The binder covered a largely helical surface of a CopG family transcriptional regulator, where histidines, leucines and a tyrosine lay beside a proline-containing loop and were bordered by charged side chains.

Target sequence: MKRMGEKDRKVRSDKKVDVKPTMSLELKDLLYHFAHLSEEPVKDAAQRLIEKAVTHELIIASIRKWFRRDYHRPNTITAGYSDRPKLKITMKGETGKVTIKFPQESYDTLCNLAHALDITPTSTAAVLIKMTLYNKDFMDEYIRFYLRHLEPRKIEAINKLLKL

Starting minibinder sequence: DLELYERAYEEFLRLAAERADDPELPDAIELYAEFFRFYGRRHRENGGWDDDEREEFREQSARNFARLRQ

Folding the sequences together gives this model.
Amino acid sequence: MKRMGEKDRKVRSDKKVDVKPTMSLELKDLLYHFAHLSEEPVKDAAQRLIEKAVTHELIIASIRKWFRRDYHRPNTITAGYSDRPKLKITMKGETGKVTIKFPQESYDTLCNLAHALDITPTSTAAVLIKMTLYNKDFMDEYIRFYLRHLEPRKIEAINKLLKL
Amino acid sequence: DLELYERAYEEFLRLAAERADDPELPDAIELYAEFFRFYGRRHRENGGWDDDEREEFREQSARNFARLRQ
């Protein structure tokens, strides 16, 4: 029986890691409305967007030009090169913070991508929120797989909000 | 939590009525109505808001009103 490992894992899974990305108020507003239309708390919507983004090939393809170190995923390594420029996050106007809480495993995955980009996990979270909400192909797949239960009216409102 | 919600919602309804003729606001008003529906449901389901939800409601409510008052 495997009861001893169960208790240890349960204690570790109770703790989440807080990440507080700074983003423009415009992006923050977009994330909040998206989460509300999706019928879930902002912190949960942001967490899932990031968790799906770190392994999504279209997202990775769009940022790999800034990989200054290798990005290691199961069964895949995306090459990095130390002479690539750092990704710069441009925030127009006023900014605000969003608190996102990650299970340790999800935080470790975020840190792996941040390491490849040679920026902080906090900055990486902001980048991923922006990229997911503005990527039509990612969002069409996300809606189809995770938001199928929403009333058609709310799906149409999301499409309109994100200009899909 | 509930008193904050009810005061904000009453103010929203008042401003939405004042701006009913503005052709650029109907989409925003729908989003703000969905904002109130979400937080109202969360309060009912959970018997209140946690600290994160309270801060989120406060911050987004202020931004929504700032836009409506323009």

The binder's second helix lay against target His33, His36 and the Glu39 to Pro41 loop, while its third ran past target Leu25, Lys28, Asp29 and Tyr32. Each step was made on, and compared with, the best design so far. All structures and outcomes came from computation, not experiment.

## Step 1: Glu59

The Glu59 to Arg variant was predicted to be strongly detrimental. In the binder's third helix, Glu59 had formed a salt bridge with target Lys28. Arginine probably turned that attraction into repulsion, and no reliable binding arrangement emerged.

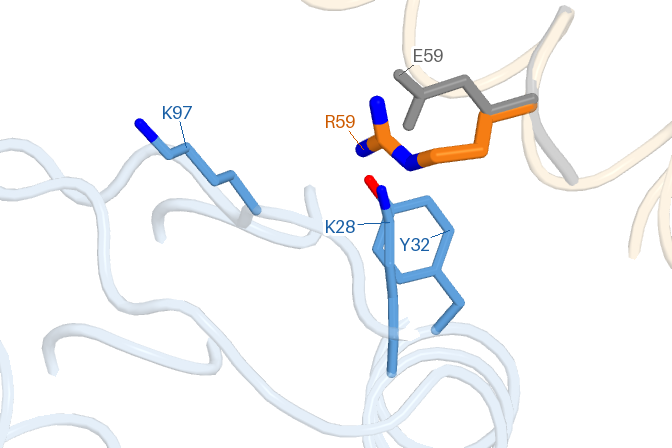
Glu59 to Arg, overlaid on the earlier pose, with the old side chain gray, the new one orange, and target Lys28, Tyr32 and Lys97 blue. In every panel, a dashed line is a polar contact in that particular model; a bond that most other predictions lack is treated as absent in the text.

## Step 2: Tyr32 and Arg63

The predicted outcome of Tyr32 to Asn with Arg63 to Lys was a large loss of binding. Binder Tyr32 had rested against target His33, while Arg63 paired with target Asp29 and hydrogen-bonded to the backbone of target Leu25. The variant could not be placed confidently, perhaps for want of the aromatic ring or arginine's broad charged tip.

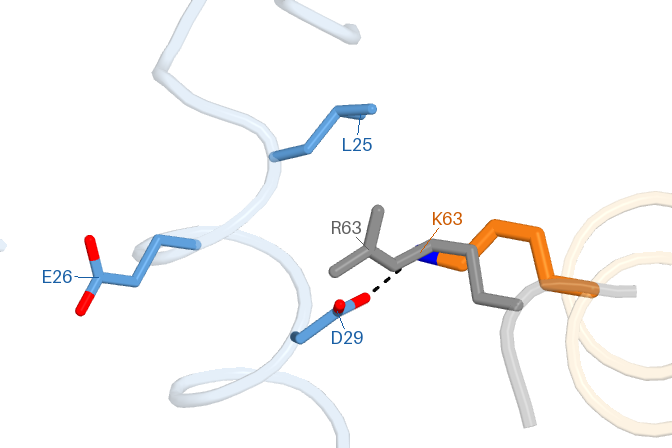
Arg63 to Lys beside target Leu25, Glu26 and Asp29.

## Step 3: Asp27, Phe38, Glu53 and Glu56

A variant combining Asp27 to Ala, Phe38 to Tyr, Glu53 to Gln and Glu56 to Ala was expected to bind far less avidly. The alanines removed a charge paired with target Lys160 and a side chain lying against target Tyr32 and Val42, while tyrosine added a hydroxyl near the target's loop. No dependable complex resulted, and the cause remained open.

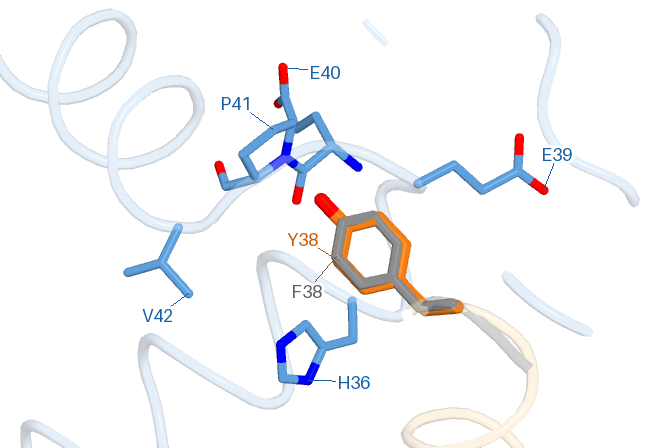
Phe38 to Tyr, overlaid on the earlier pose, near target His36 and Glu39 to Val42.

## Step 4: Glu24 and Phe35

Glu24 to Asp with Phe35 to Ser was computed to be beneficial. Phe35 had leaned on target His36; serine kept that contact and hydrogen-bonded to both His33 and His36 of the target, although binder Gln60 lost its hydrogen bond to target Asp29. A small hydroxyl suits histidine's ring nitrogens, and binder loop position 24 made no lasting contact, so serine seemed the likelier contributor, though it was not tested alone. Both substitutions were carried forward.

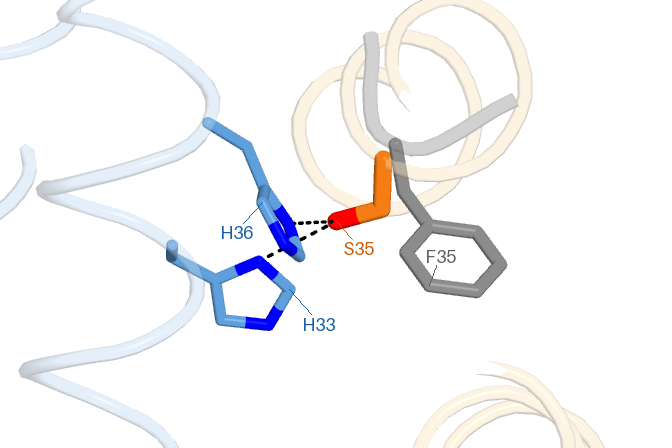
Phe35 to Ser beside target His33 and His36.

## Step 5: Asp27 and Tyr39

The modelled outcome of Asp27 to Gln with Tyr39 to Leu was a steep loss of binding. Asp27 had paired with target Lys160, and Tyr39 had both touched and hydrogen-bonded to target His36. Glutamine lacks the charge and leucine the ring and hydroxyl, so either might explain why the binder found no clear placement.

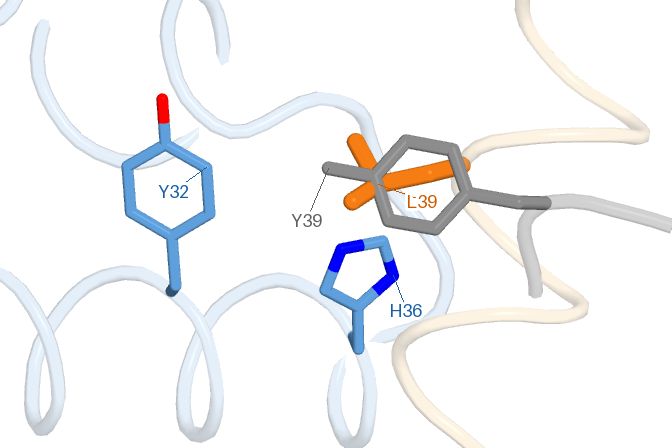
Tyr39 to Leu beside target Tyr32 and His36.

## Step 6: Tyr39

The Tyr39 to Arg variant was predicted to bind much less avidly than the best design so far, and gave no trustworthy complex. This lone substitution suggested that target His36 preferred a neutral aromatic neighbour to a flexible cation, even one able to donate hydrogen bonds.

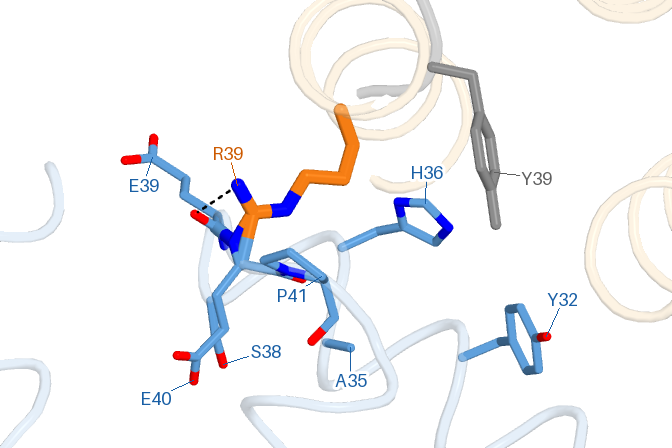
Tyr39 to Arg near target Tyr32, His36 and Glu39 to Pro41.

## Step 7: Glu30, Leu31, Phe38 and Arg63

Together, Glu30 to Phe, Leu31 to Lys, Phe38 to Leu and Arg63 to Tyr were predicted to be severely detrimental. Glu30 had only grazed target Arg153, but Leu31 had nestled among target His33, Leu37 and Leu161. Placing a charge there, losing the Phe38 ring or breaking the salt bridge to target Asp29 could each have left the binder without a settled position.

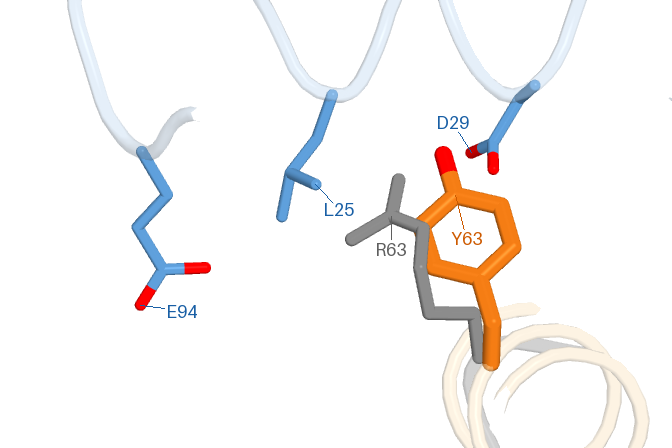
Arg63 to Tyr, overlaid on the earlier pose, near target Leu25, Asp29 and Glu94.

## Step 8: Glu34

The computed outcome of Glu34 to Phe was a large loss of binding. From the second helix, Glu34 had lain against target Leu37 and formed salt bridges with target Arg153 and Lys154. No convincing complex emerged, plausibly because a neutral ring cannot balance that basic patch.

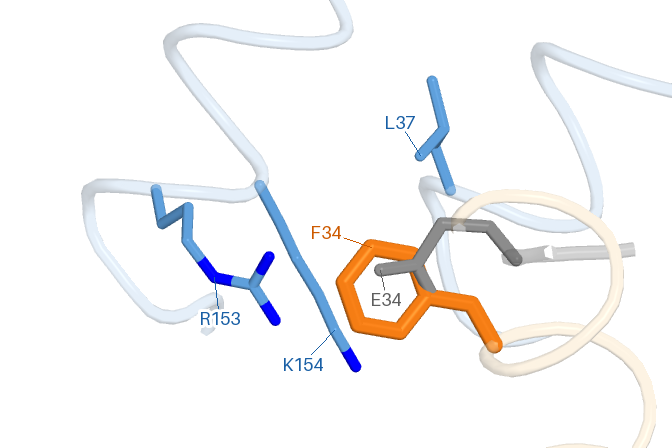
Glu34 to Phe beside target Leu37, Arg153 and Lys154.

## Step 9: Glu10, Tyr32, Glu55 and Asn64

The variant with Glu10 to Ala, Tyr32 to Phe, Glu55 to Asp and Asn64 to Met was expected to bind more avidly. Binder Phe32 met target His33 as the tyrosine had, positions 10 and 55 made no persistent contact, and position 64 lost a faint touch on the same histidine. These contacts did not explain the gain. All four substitutions were kept.

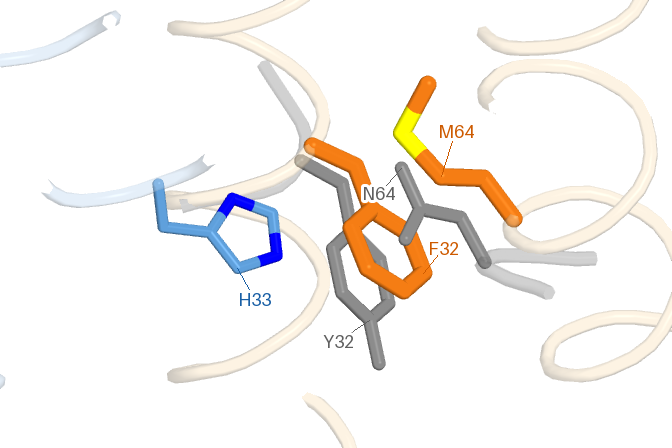
Tyr32 to Phe and Asn64 to Met near target His33.

## Step 10: Leu31, Glu34, Phe38 and Glu56

Combining Leu31 to Glu, Glu34 to Asp, Phe38 to Glu and Glu56 to Gln was computed to be highly detrimental, leaving the binder's placement uncertain. Acids replaced hydrophobic side chains, one of them beside target Glu39 and Glu40, where repulsion was likely. The shorter Asp34 may also have struggled to reach the target's basic patch.

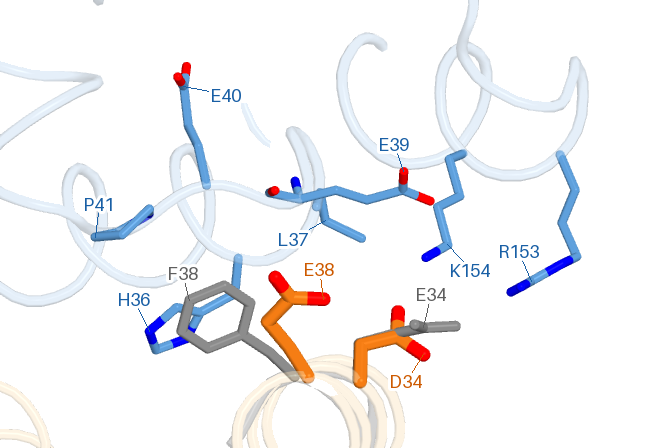
Phe38 to Glu and Glu34 to Asp, overlaid on the earlier pose, near target His36, Glu39, Glu40, Arg153 and Lys154.

## Step 11: Ser35 and Asp52

The predicted outcome of Ser35 to Ala with Asp52 to Trp was a sharp drop in binding. Alanine lacked the hydroxyl that had engaged target His33 and His36, and tryptophan lacked the charge that had paired with target Lys101. Either loss could account for the absence of a reliable complex.

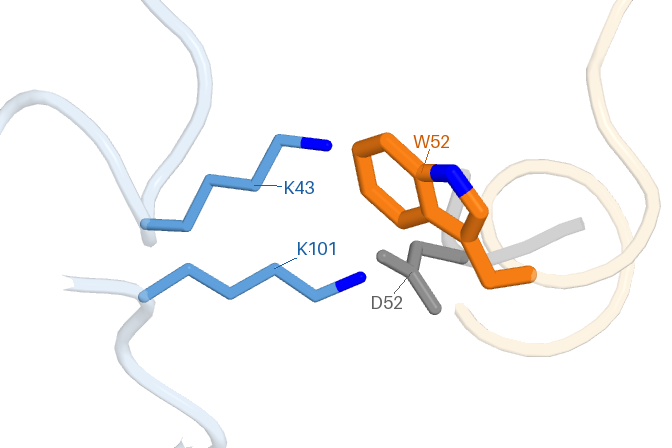
Asp52 to Trp, overlaid on the earlier pose, near target Lys43 and Lys101.

## Step 12: Leu31 and Phe38

With Leu31 to Ile and Phe38 to Arg, the design was expected to bind far less avidly, and had no well-defined position. Phe38 had spread across target His36, Glu39, Glu40 and Pro41. Despite the nearby acids, arginine may have replaced that flat ring poorly, or isoleucine's branching may have fitted badly against target His33 and Leu161.

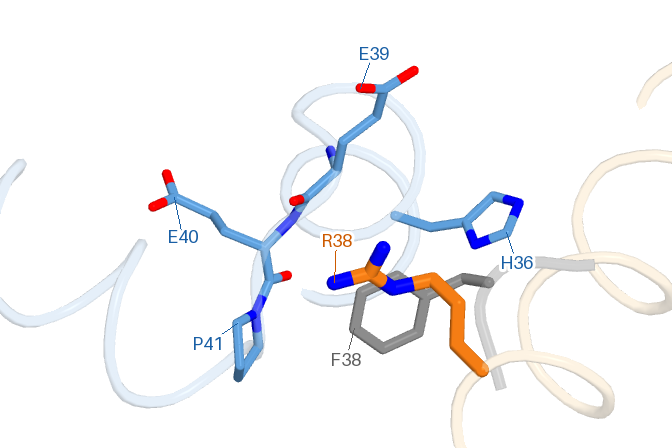
Phe38 to Arg beside target His36, Glu39, Glu40 and Pro41.

## Step 13: Glu53 and Arg63

Glu53 to Asp with Arg63 to Ser was modelled as strongly detrimental. Arg63 had rested on target Leu25 and paired with target Asp29, whereas serine merely brushed that aspartate. Asp53 grazed target Pro41, and binder Asp52 and Glu56 gained contacts with target Lys43 and Val42, respectively. These apparently could not make up for the missing arginine.

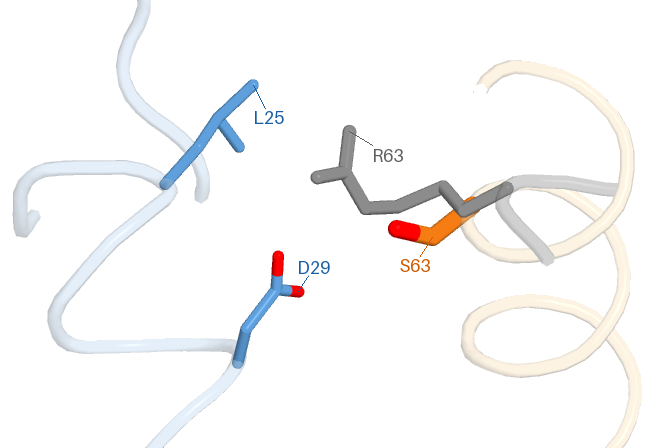
Arg63 to Ser beside target Leu25 and Asp29.

## Step 14: Glu34 again

The predicted outcome of Glu34 to Phe, now made on the design from step 9, was a loss of binding. This time the ring settled against target Leu37, Arg153, Lys154 and Ala157, and binder Glu30 gained a salt bridge to target Lys160. Broader packing seemed to be worth less than the charge pairing of Glu34.

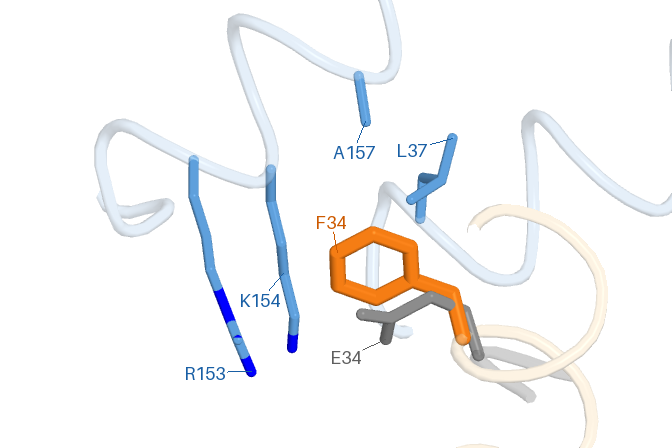
Glu34 to Phe beside target Leu37, Arg153, Lys154 and Ala157.

## Step 15: Leu31, Glu34, Gln60 and Arg63

A variant carrying Leu31 to Tyr, Glu34 to Arg, Gln60 to Met and Arg63 to Tyr was predicted to bind much less avidly. It enlarged the side chain facing target His33, brought a positive charge to the basic patch and removed the partner of target Asp29. With no credible complex, these effects could not be separated.

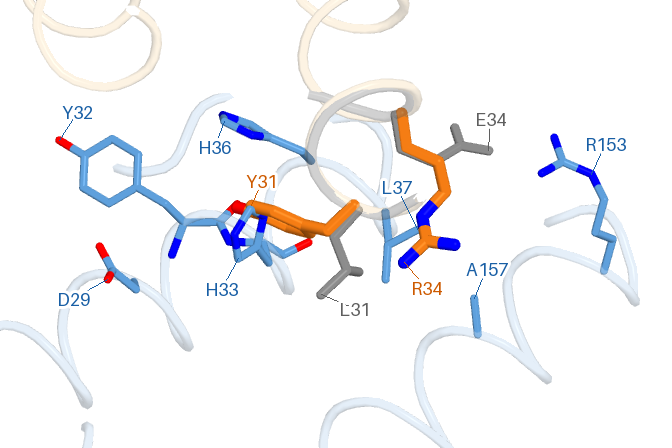
Leu31 to Tyr and Glu34 to Arg, overlaid on the earlier pose, near target His33, Leu37, Arg153 and Ala157.

## Step 16: Glu34, Phe38, Glu59 and Gln60

Glu34 to Asp, Phe38 to Tyr, Glu59 to Asp and Gln60 to Arg were jointly computed to be very detrimental, with no secure placement. The aspartates kept their charge but may have fallen short of target Arg153, Lys154 and Lys28. The added hydroxyl, or arginine where Gln60 had met target Tyr32, might also have interfered.

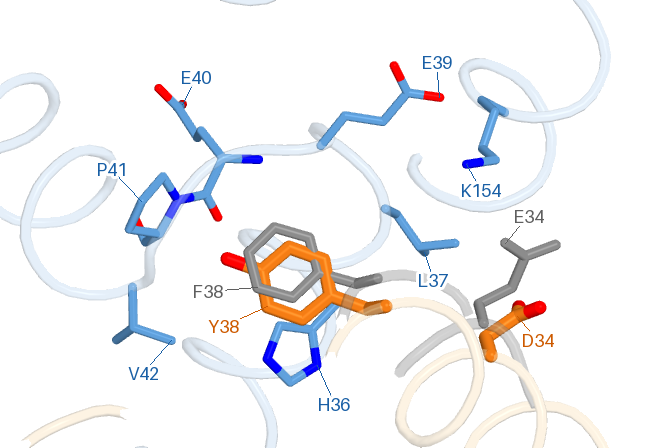
Phe38 to Tyr and Glu34 to Asp near target His36, Leu37, Pro41 and Lys154.

## Step 17: Asp52 and Gln60

The modelled outcome of Asp52 to Tyr with Gln60 to Met was a large loss of binding, and the complex was left unresolved. As in step 11, an aromatic ring replaced the acid paired with target Lys101. That was a plausible cause, though methionine also changed the side chain facing target Tyr32.

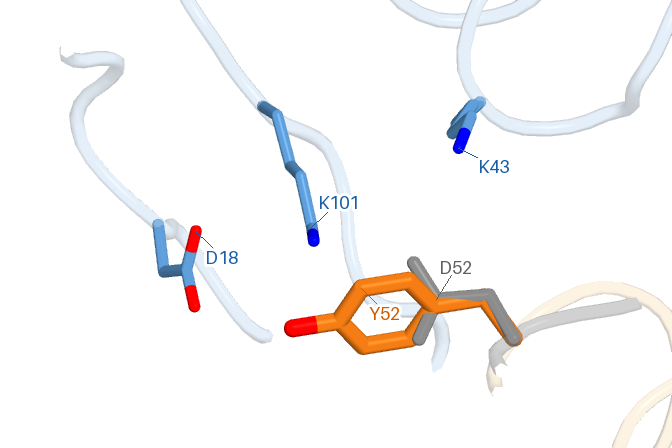
Asp52 to Tyr, overlaid on the earlier pose, near target Asp18, Lys43 and Lys101.

## Step 18: Glu56

The Glu56 to Gln variant was expected to bind more avidly than the best design so far, and was kept. Glutamate had lain against target Tyr32; glutamine did so too and also reached target Val42. A neutral amide is probably easier than a charge to tuck against this nonpolar surface. The result also suggested that the loss in step 10 arose from the accompanying substitutions.

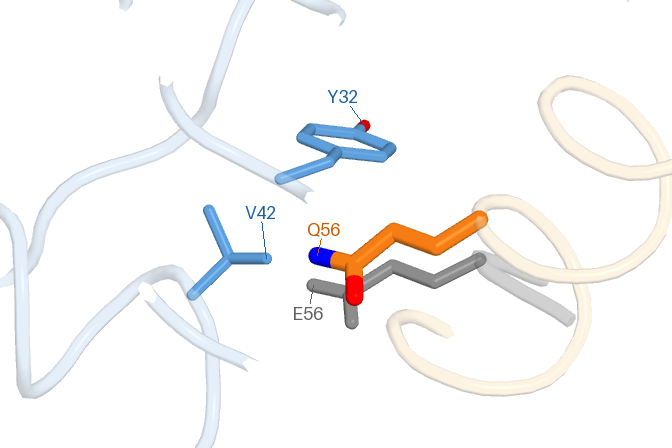
Glu56 to Gln beside target Tyr32 and Val42.

## What the predictions favored

The best design overall carried Glu10 to Ala, Glu24 to Asp, Tyr32 to Phe, Phe35 to Ser, Glu55 to Asp, Glu56 to Gln and Asn64 to Met. It was predicted to bind far better than the start, with a confidently modelled interface.

Final sequence: DLELYERAYAEFLRLAAERADDPDLPDAIELFAESFRFYGRRHRENGGWDDDERDQFREQSARMFARLRQ

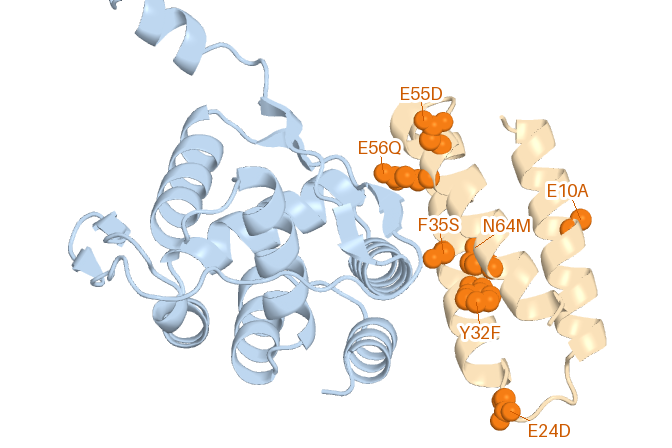
The final complex, with the target pale blue, the binder pale orange and side chains that differ from the start as orange spheres.

At the centre of the interface, the predictions favored a small hydrogen-bonding side chain, binder Ser35, for target His33 and His36, surrounded by the binder's hydrophobic Leu31 and aromatic Phe32, Phe38 and Tyr39. Against target Tyr32, they favored the neutral amides of binder Gln56 and Gln60.

Around that centre, they favored complementary charges: binder Glu34 for target Arg153 and Lys154, Glu59 for target Lys28, Asp52 for target Lys101, Asp27 for target Lys160, and Arg63 for target Asp29. Only binder positions 34, 39, 56 and 59 were changed alone, so the other preferences were less certain. The predictions argued against removing, reversing or shortening these charged partners, and against putting charges at binder positions 31, 38 and 39.